# Substitutions in a minibinder against a DUF551 domain-containing protein

The target was a DUF551 domain-containing protein from a marine sediment metagenome.

Target sequence: MSHPTSPDGEAAARAMTHEWQPIETAPKDGTWVFLFVPGHGPARARWSHNPGMADGWRSHGTGRTITQGTHWMPLPEPPRPAP

Starting binder sequence: SEEDDPLSKAFKKAAIKVYKENGKKLSIKEQLKLTYKELEKRYGKKYANIIKNSMTPDDQEEFLRRILREKFGV

Co-folded model of the target and the binder:
């Protein structure tokens, strides 16, 4: 349980306009997503298939397993006007 | 690949520009600060903060070090 627990993470989730979906609908194909963890805020993660380990959500960077995610959303695209 | 997502792509572009302009003279923490300033300039404060708050500070430094090692051999 070493994910950041911070008000900044929760503020970032609010800034994303709450497009969160239940974790049961999340892609398990290795696509990076935001995973919402209550009390900790969003974490960038993907579903991973590592030999010798149980499948699961792994965080960006450290690769720590996330077990308490409740919702997910796609990573947002940069704000950019139409070309 | 692992870094095809839009947040990583945006961060990487900004980090590469900062290193090209300043690189060898700045600590990793200073390069991080300038990287977020560049992200703010390109995409606005809101998106830059989304990127920043999607990683712990240690993950931010680790990711930056990987980018610089891969692109510049440092």
């Amino acid at each position: 349980m070493s994910h950041p627990t911070s008000p900044d993470g929760e503020a970032a989730a609010r800034a994303m306009t709450h497009e969160w979906q239940p974790i049961e609908t999340a892609p398990k194909d290795g696509t990076w997503v935001f995973l919402f963890v209550p009390g900790h805020g969003p974490a960038r993660a993907r579903w991973s298939h590592n030999p010798g380990m149980a499948d699961g959500w792994r965080s960006h960077g450290t690769g720590r397993t996330i077990t308490q995610g409740t919702h997910w959303m796609p990573l947002p695209e940069p704000p950019r006007p139409a070309p | 690949s692992e870094e095809d997502d839009p947040l990583s792509k945006a961060f990487k572009k900004a980090a590469i520009k900062v290193y090209k302009e300043n690189g060898k003279k700045l600590s990793i923490k200073e390069q991080l600060k300038l990287t977020y300033k560049e992200l703010e300039k390109r995409y606005g404060k809101k998106y830059a903060n989304i990127i920043k708050n999607s990683m712990t500070p240690d993950d931010q430094e680790e990711f930056l070090r990987r980018i610089l090692r891969e692109k510049f051999g440092v």

All structures and binding outcomes reported here were predicted by computation rather than measured.

## 1. Binder position 7

As far as predicted binding went, leucine 7 to tyrosine was detrimental. In the first helix, leucine had packed against target Phe34, Arg44, Leu75 and Pro76. The candidate could not be placed reliably, suggesting that this largely nonpolar site accommodated a bulky aromatic ring poorly. The starting design remained the baseline.

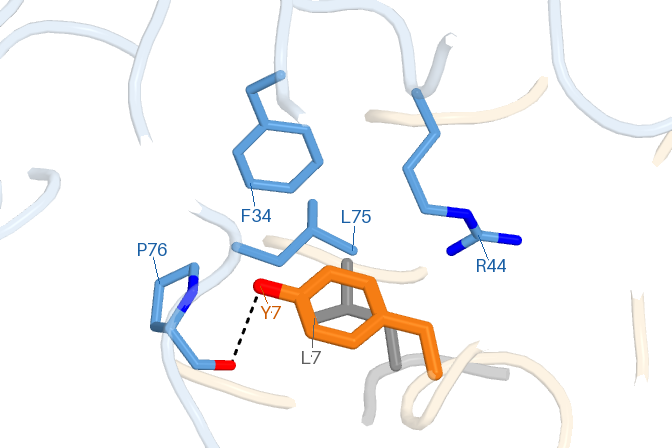
Leucine 7 to tyrosine near target Phe34, Arg44, Leu75 and Pro76, with the old side chain gray, the new one orange and target residues blue. The close-ups each come from a single predicted structure, whose polar contacts are dashed; some don't hold up in repeat predictions, and the text doesn't count them.

## 2. Binder positions 53 and 55

Together, asparagine 53 to serine and methionine 55 to tyrosine seemed to enhance predicted affinity. Within this loop, asparagine had rested against target Asp8, whereas serine packed against target Pro42 and hydrogen-bonded to its backbone. Methionine had only grazed target Arg44 and His60, while tyrosine engaged target Val37, His40, Ser59, Arg64 and Ile66.

Binder Asp59 also gained hydrogen bonds to target Ser59 and Thr62, although binder Leu7 and Ser54 lost contact with target Phe34. Neither substitution could be credited alone, and both entered the baseline.

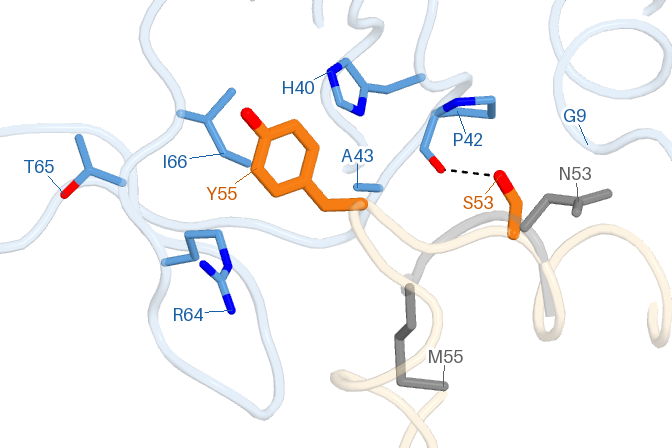
Asparagine 53 to serine and methionine 55 to tyrosine near target His40, Pro42, Arg64 and Ile66, with the old binder overlaid on the new pose.

## 3. Binder position 53

When introduced into this binder, serine 53 to aspartate impaired modelled binding and was not retained. No dependable pose emerged. Aspartate lacks the hydroxyl that probably donated serine's hydrogen bond to target Pro42, and its charge may have been unfavorable near target Asp8.

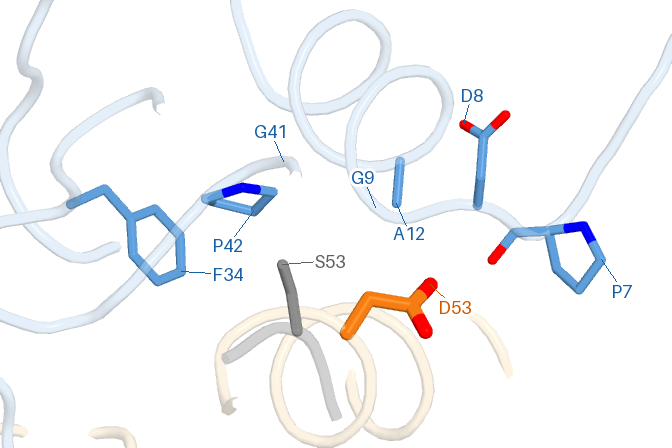
Serine 53 to aspartate near target Asp8, Phe34 and Pro42.

## 4. Binder position 3

With glutamate 3 to glutamine, predicted binding held steady. Glutamine did not maintain glutamate's packing against target Trp32 and His60, but neighboring binder Glu2 picked up contacts with both. The N-terminal loop apparently compensated, and the baseline kept glutamate.

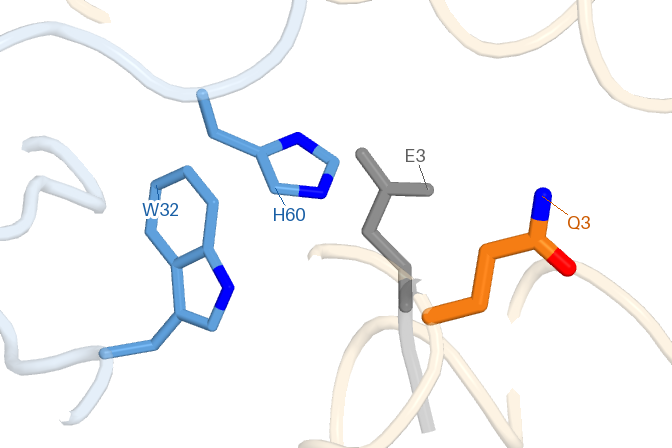
Glutamate 3 to glutamine beside target Trp32 and His60.

## 5. Binder position 55

For computed binding to the target, tyrosine 55 to lysine was detrimental. Lysine left the patch that the ring had covered and hydrogen-bonded to target His60, bringing its positive charge near target Arg44. Binder Ser53 and Asp59 lost hydrogen bonds as well. Lost aromatic packing and charge repulsion plausibly outweighed the recovered contacts with target Phe34, and tyrosine was kept.

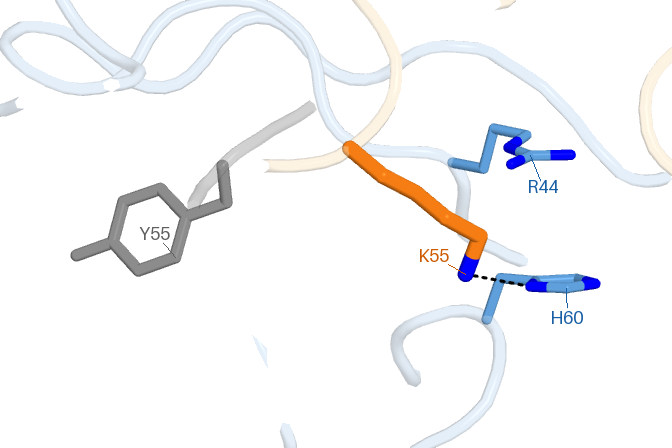
Tyrosine 55 to lysine near target Arg44 and His60, with the old binder overlaid on the new pose.

## 6. Binder position 47

Tyrosine 47 to arginine seemed to diminish predicted affinity sharply and was discarded. From the third helix, tyrosine had lain along target Pro76, Glu77, Pro78 and Pro79 and hydrogen-bonded to the Pro76 backbone. The candidate's placement was uncertain. Aromatic rings stack well against prolines, an interaction that flexible, charged arginine probably could not reproduce.

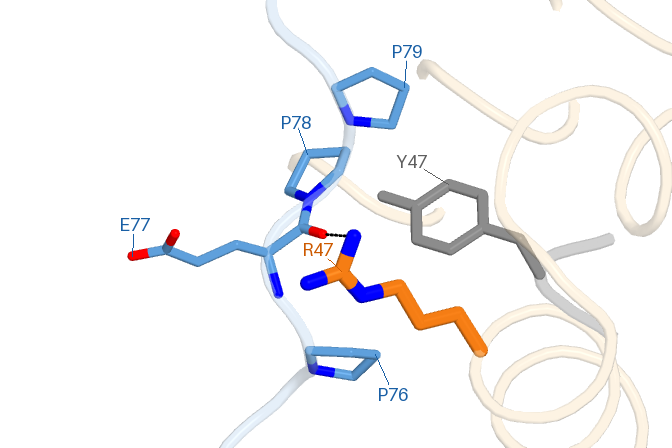
Tyrosine 47 to arginine alongside target Pro76, Glu77, Pro78 and Pro79.

## 7. Binder position 6

Once introduced, proline 6 to methionine impaired predicted binding, so proline stayed. It had packed against target Glu77, and the candidate yielded no reliable complex. That contact explained little by itself, though proline's rigidity may have helped shape the start of the first helix.

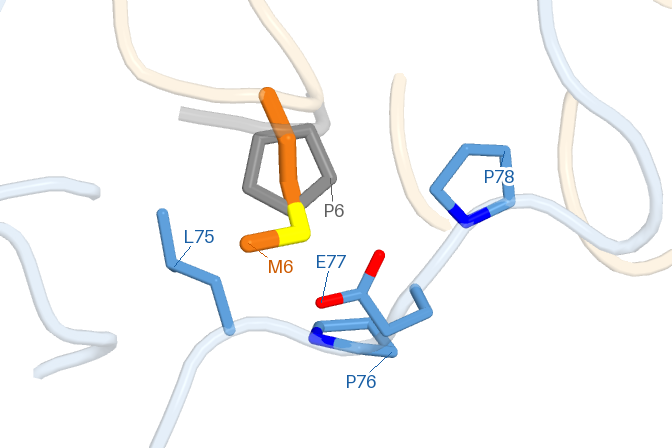
Proline 6 to methionine near target Leu75, Pro76, Glu77 and Pro78.

## 8. Binder position 8

With serine 8 to lysine, modelled binding weakened greatly, and the baseline stood. Serine, in the first helix, had hydrogen-bonded to target Arg44 and His60. No trustworthy pose was obtained with lysine, which was probably too long for this site and shared the charge of target Arg44.

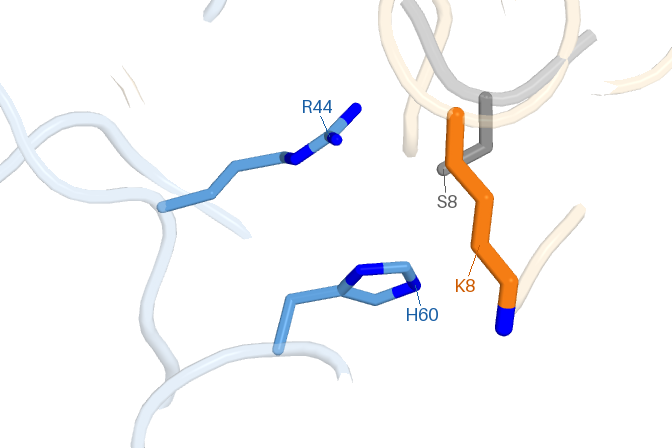
Serine 8 to lysine beside target Arg44 and His60.

## 9. Binder position 42

In terms of expected binding, arginine 42 to glutamate was neutral and was not adopted. In the second helix, arginine had merely brushed target Arg80, while glutamate formed a main-chain hydrogen bond with the backbone of target Ala82. Tolerance of the charge reversal suggested that this side chain mattered little.

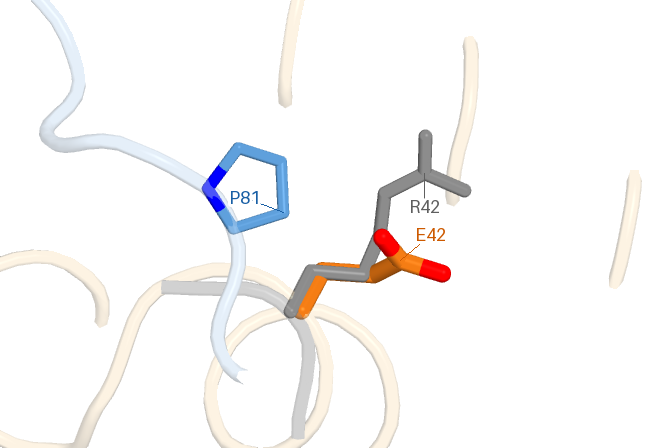
Arginine 42 to glutamate near target Pro81.

## 10. Binder position 8

Serine 8 to glycine appeared to diminish computed affinity, and serine was retained. Glycine lost both hydrogen bonds and made only marginal contact with target Arg44. Binder Leu7 regained target Phe34, while binder Glu62 lost target Thr62. Smallness alone was apparently insufficient without the hydroxyl, and glycine may also have loosened the helix.

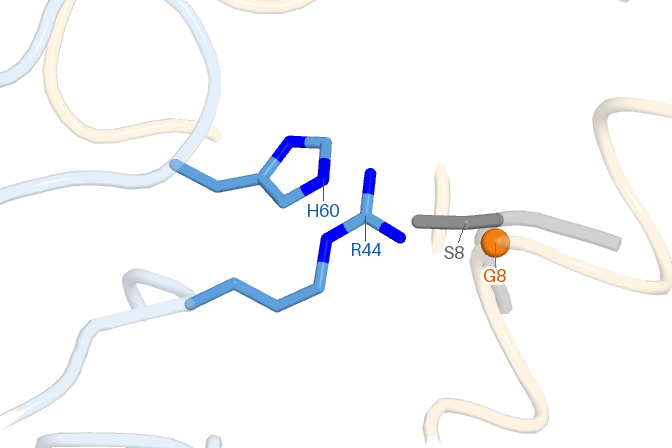
Serine 8 to glycine beside target Arg44 and His60.

## 11. Binder position 43

When placed in this binder, tyrosine 43 to leucine severely impaired predicted binding and was dropped. Tyrosine, in the second helix, had packed against target Pro78 and Pro79. The candidate could not be positioned with confidence, suggesting that these prolines needed a broad, flat ring as well as hydrophobicity.

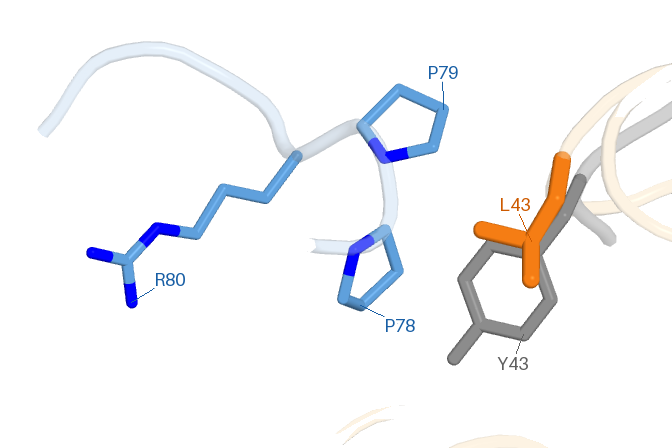
Tyrosine 43 to leucine near target Pro78, Pro79 and Arg80.

## 12. Binder positions 47 and 53

With tyrosine 47 to asparagine and serine 53 to valine, predicted binding weakened greatly, and neither was kept. The pair removed the ring lying along target Pro76 to Pro79 and the hydroxyl beside target Pro42, and no reliable pose remained. Both positions had already proved sensitive, so the loss could not be assigned to either alone.

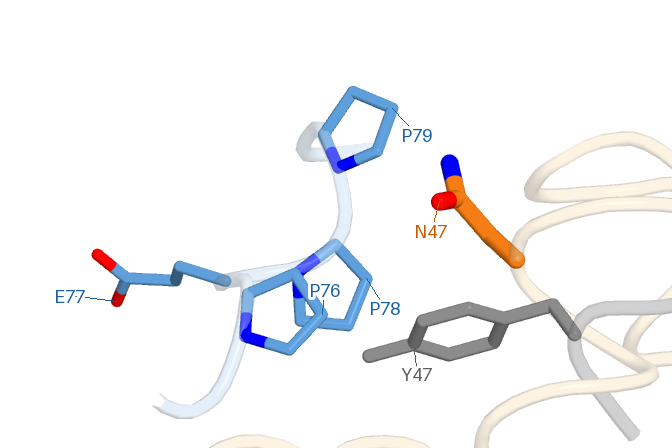
Tyrosine 47 to asparagine alongside target Pro76, Glu77, Pro78 and Pro79.

## 13. Binder position 60

As far as modelled binding was concerned, glutamine 60 to asparagine was beneficial and entered the baseline. Both amides hydrogen-bonded from the fourth helix to target Arg44, and binder Asp59 actually lost its contacts with target Thr62. The contacts therefore did not explain the gain, although the shorter side chain may have sacrificed less flexibility in making the same bond.

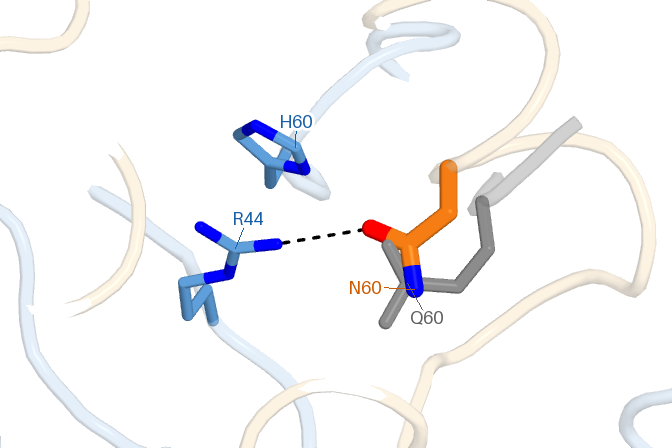
Glutamine 60 to asparagine near target Arg44 and His60.

## 14. Binder position 62

Glutamate 62 to lysine seemed to leave predicted affinity intact. Glutamate, in the fourth helix, had packed against target Gly61, and lysine reached target Thr62 as well. Binder Asp59 exchanged a hydrogen bond to target Ser59 for one to the target Thr62 backbone. These uncharged neighbors apparently tolerated either charge, and the baseline was unchanged.

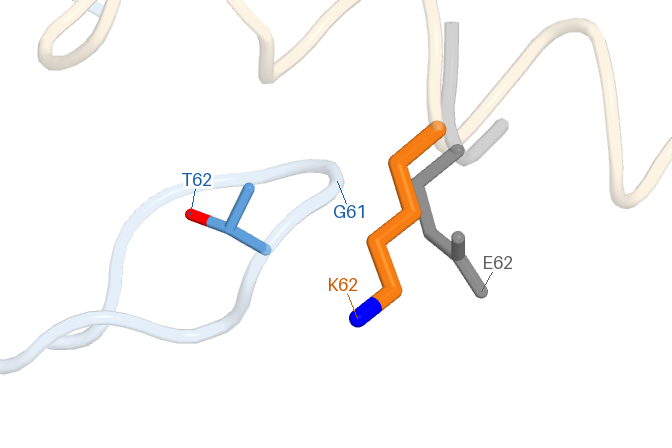
Glutamate 62 to lysine beside target Gly61 and Thr62.

## 15. Binder position 8

When introduced into the baseline, serine 8 to valine strongly impaired computed binding and was rejected. Valine lost serine's hydrogen bond to target Arg44 and made no lasting contact. Despite some gains elsewhere, binder Asp5 lost its packing against target Trp32 and its salt bridge to target Arg44, and binder Ile50 left target Pro76. A branched, nonpolar group probably fitted this polar site poorly.

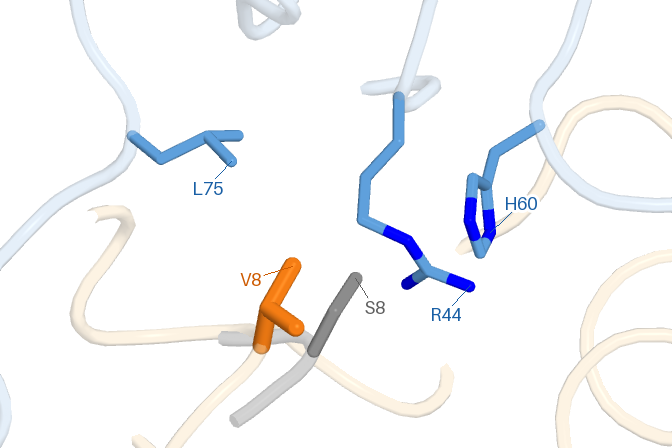
Serine 8 to valine near target Arg44, His60 and Leu75.

## 16. Binder position 50

With isoleucine 50 to methionine, predicted binding improved greatly, and the substitution joined the baseline. In the third helix, isoleucine had touched target Met16, Phe34 and Pro76, whereas methionine kept only the latter two. Binder Pro6 gained target Pro76 and binder Asp59 bonded to the target Thr62 backbone, while binder Asp5 lost its salt bridge. Unbranched methionine may have fitted the hydrophobic surface more closely, but the contacts did not account for the size of the gain.

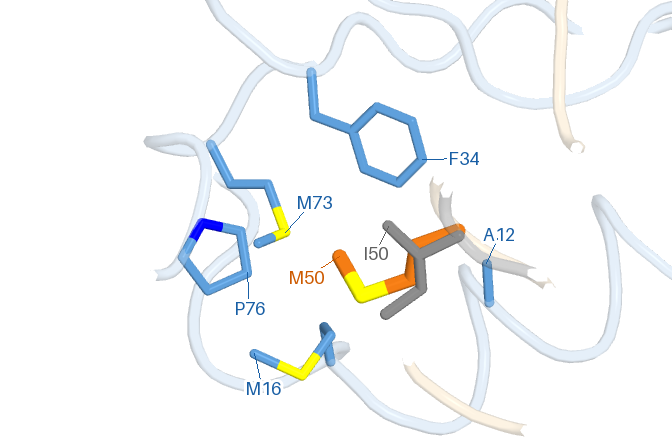
Isoleucine 50 to methionine near target Met16, Phe34 and Pro76.

## 17. Binder position 53

For predicted binding, serine 53 to tyrosine was highly detrimental and was not carried forward. Tyrosine gave up the packing and hydrogen bond at target Pro42 and rested against target Asp8, as the original asparagine had. Binder Leu7 and Ser8 regained contacts with target Phe34 and His60, respectively, without offsetting the loss. The ring was probably too large for serine's place.

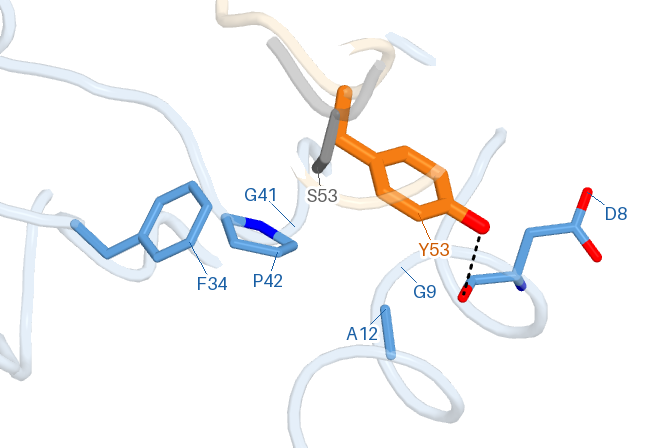
Serine 53 to tyrosine near target Asp8, Phe34 and Pro42.

## Final design and target preferences

The best design was candidate 16, combining isoleucine 50 to methionine, asparagine 53 to serine, methionine 55 to tyrosine and glutamine 60 to asparagine. It had a confidently modelled interface and was predicted to bind far better than the starting design.

Final binder sequence: SEEDDPLSKAFKKAAIKVYKENGKKLSIKEQLKLTYKELEKRYGKKYANMIKSSYTPDDNEEFLRRILREKFGV

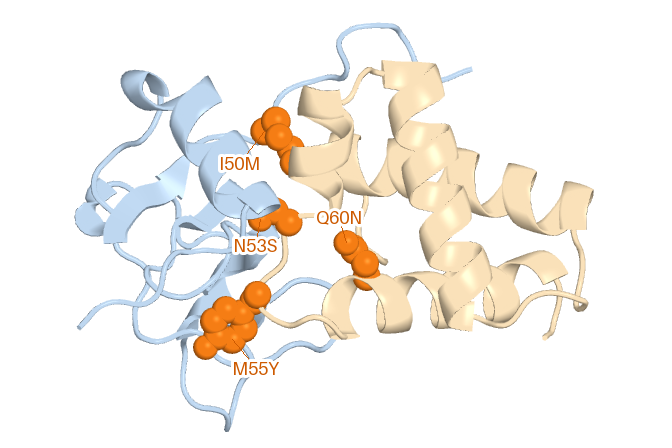
The final complex, with the target pale blue, the binder pale orange and side chains differing from the start shown as orange spheres.

The predictions favored aromatic rings at binder positions 43 and 47 against the target's proline-rich stretch from Pro76 to Pro79, and another at position 55 against the patch around target Val37, His40 and Ile66. They preferred flexible, hydrophobic methionine at binder position 50, against target Phe34 and Pro76, with proline and leucine retained at positions 6 and 7 near target Leu75.

Polar sites favored short side chains: binder Ser53 at the target Pro42 backbone, and binder Asn60 and Ser8 near target Arg44, although Ser8 showed no steady contact in the final model. Binder positions 3, 42 and 62 tolerated the charge changes tried. The predictions argued against placing lysine near target Arg44, adding bulk at binder positions 7, 8 or 53, or removing the rings that covered the target's prolines.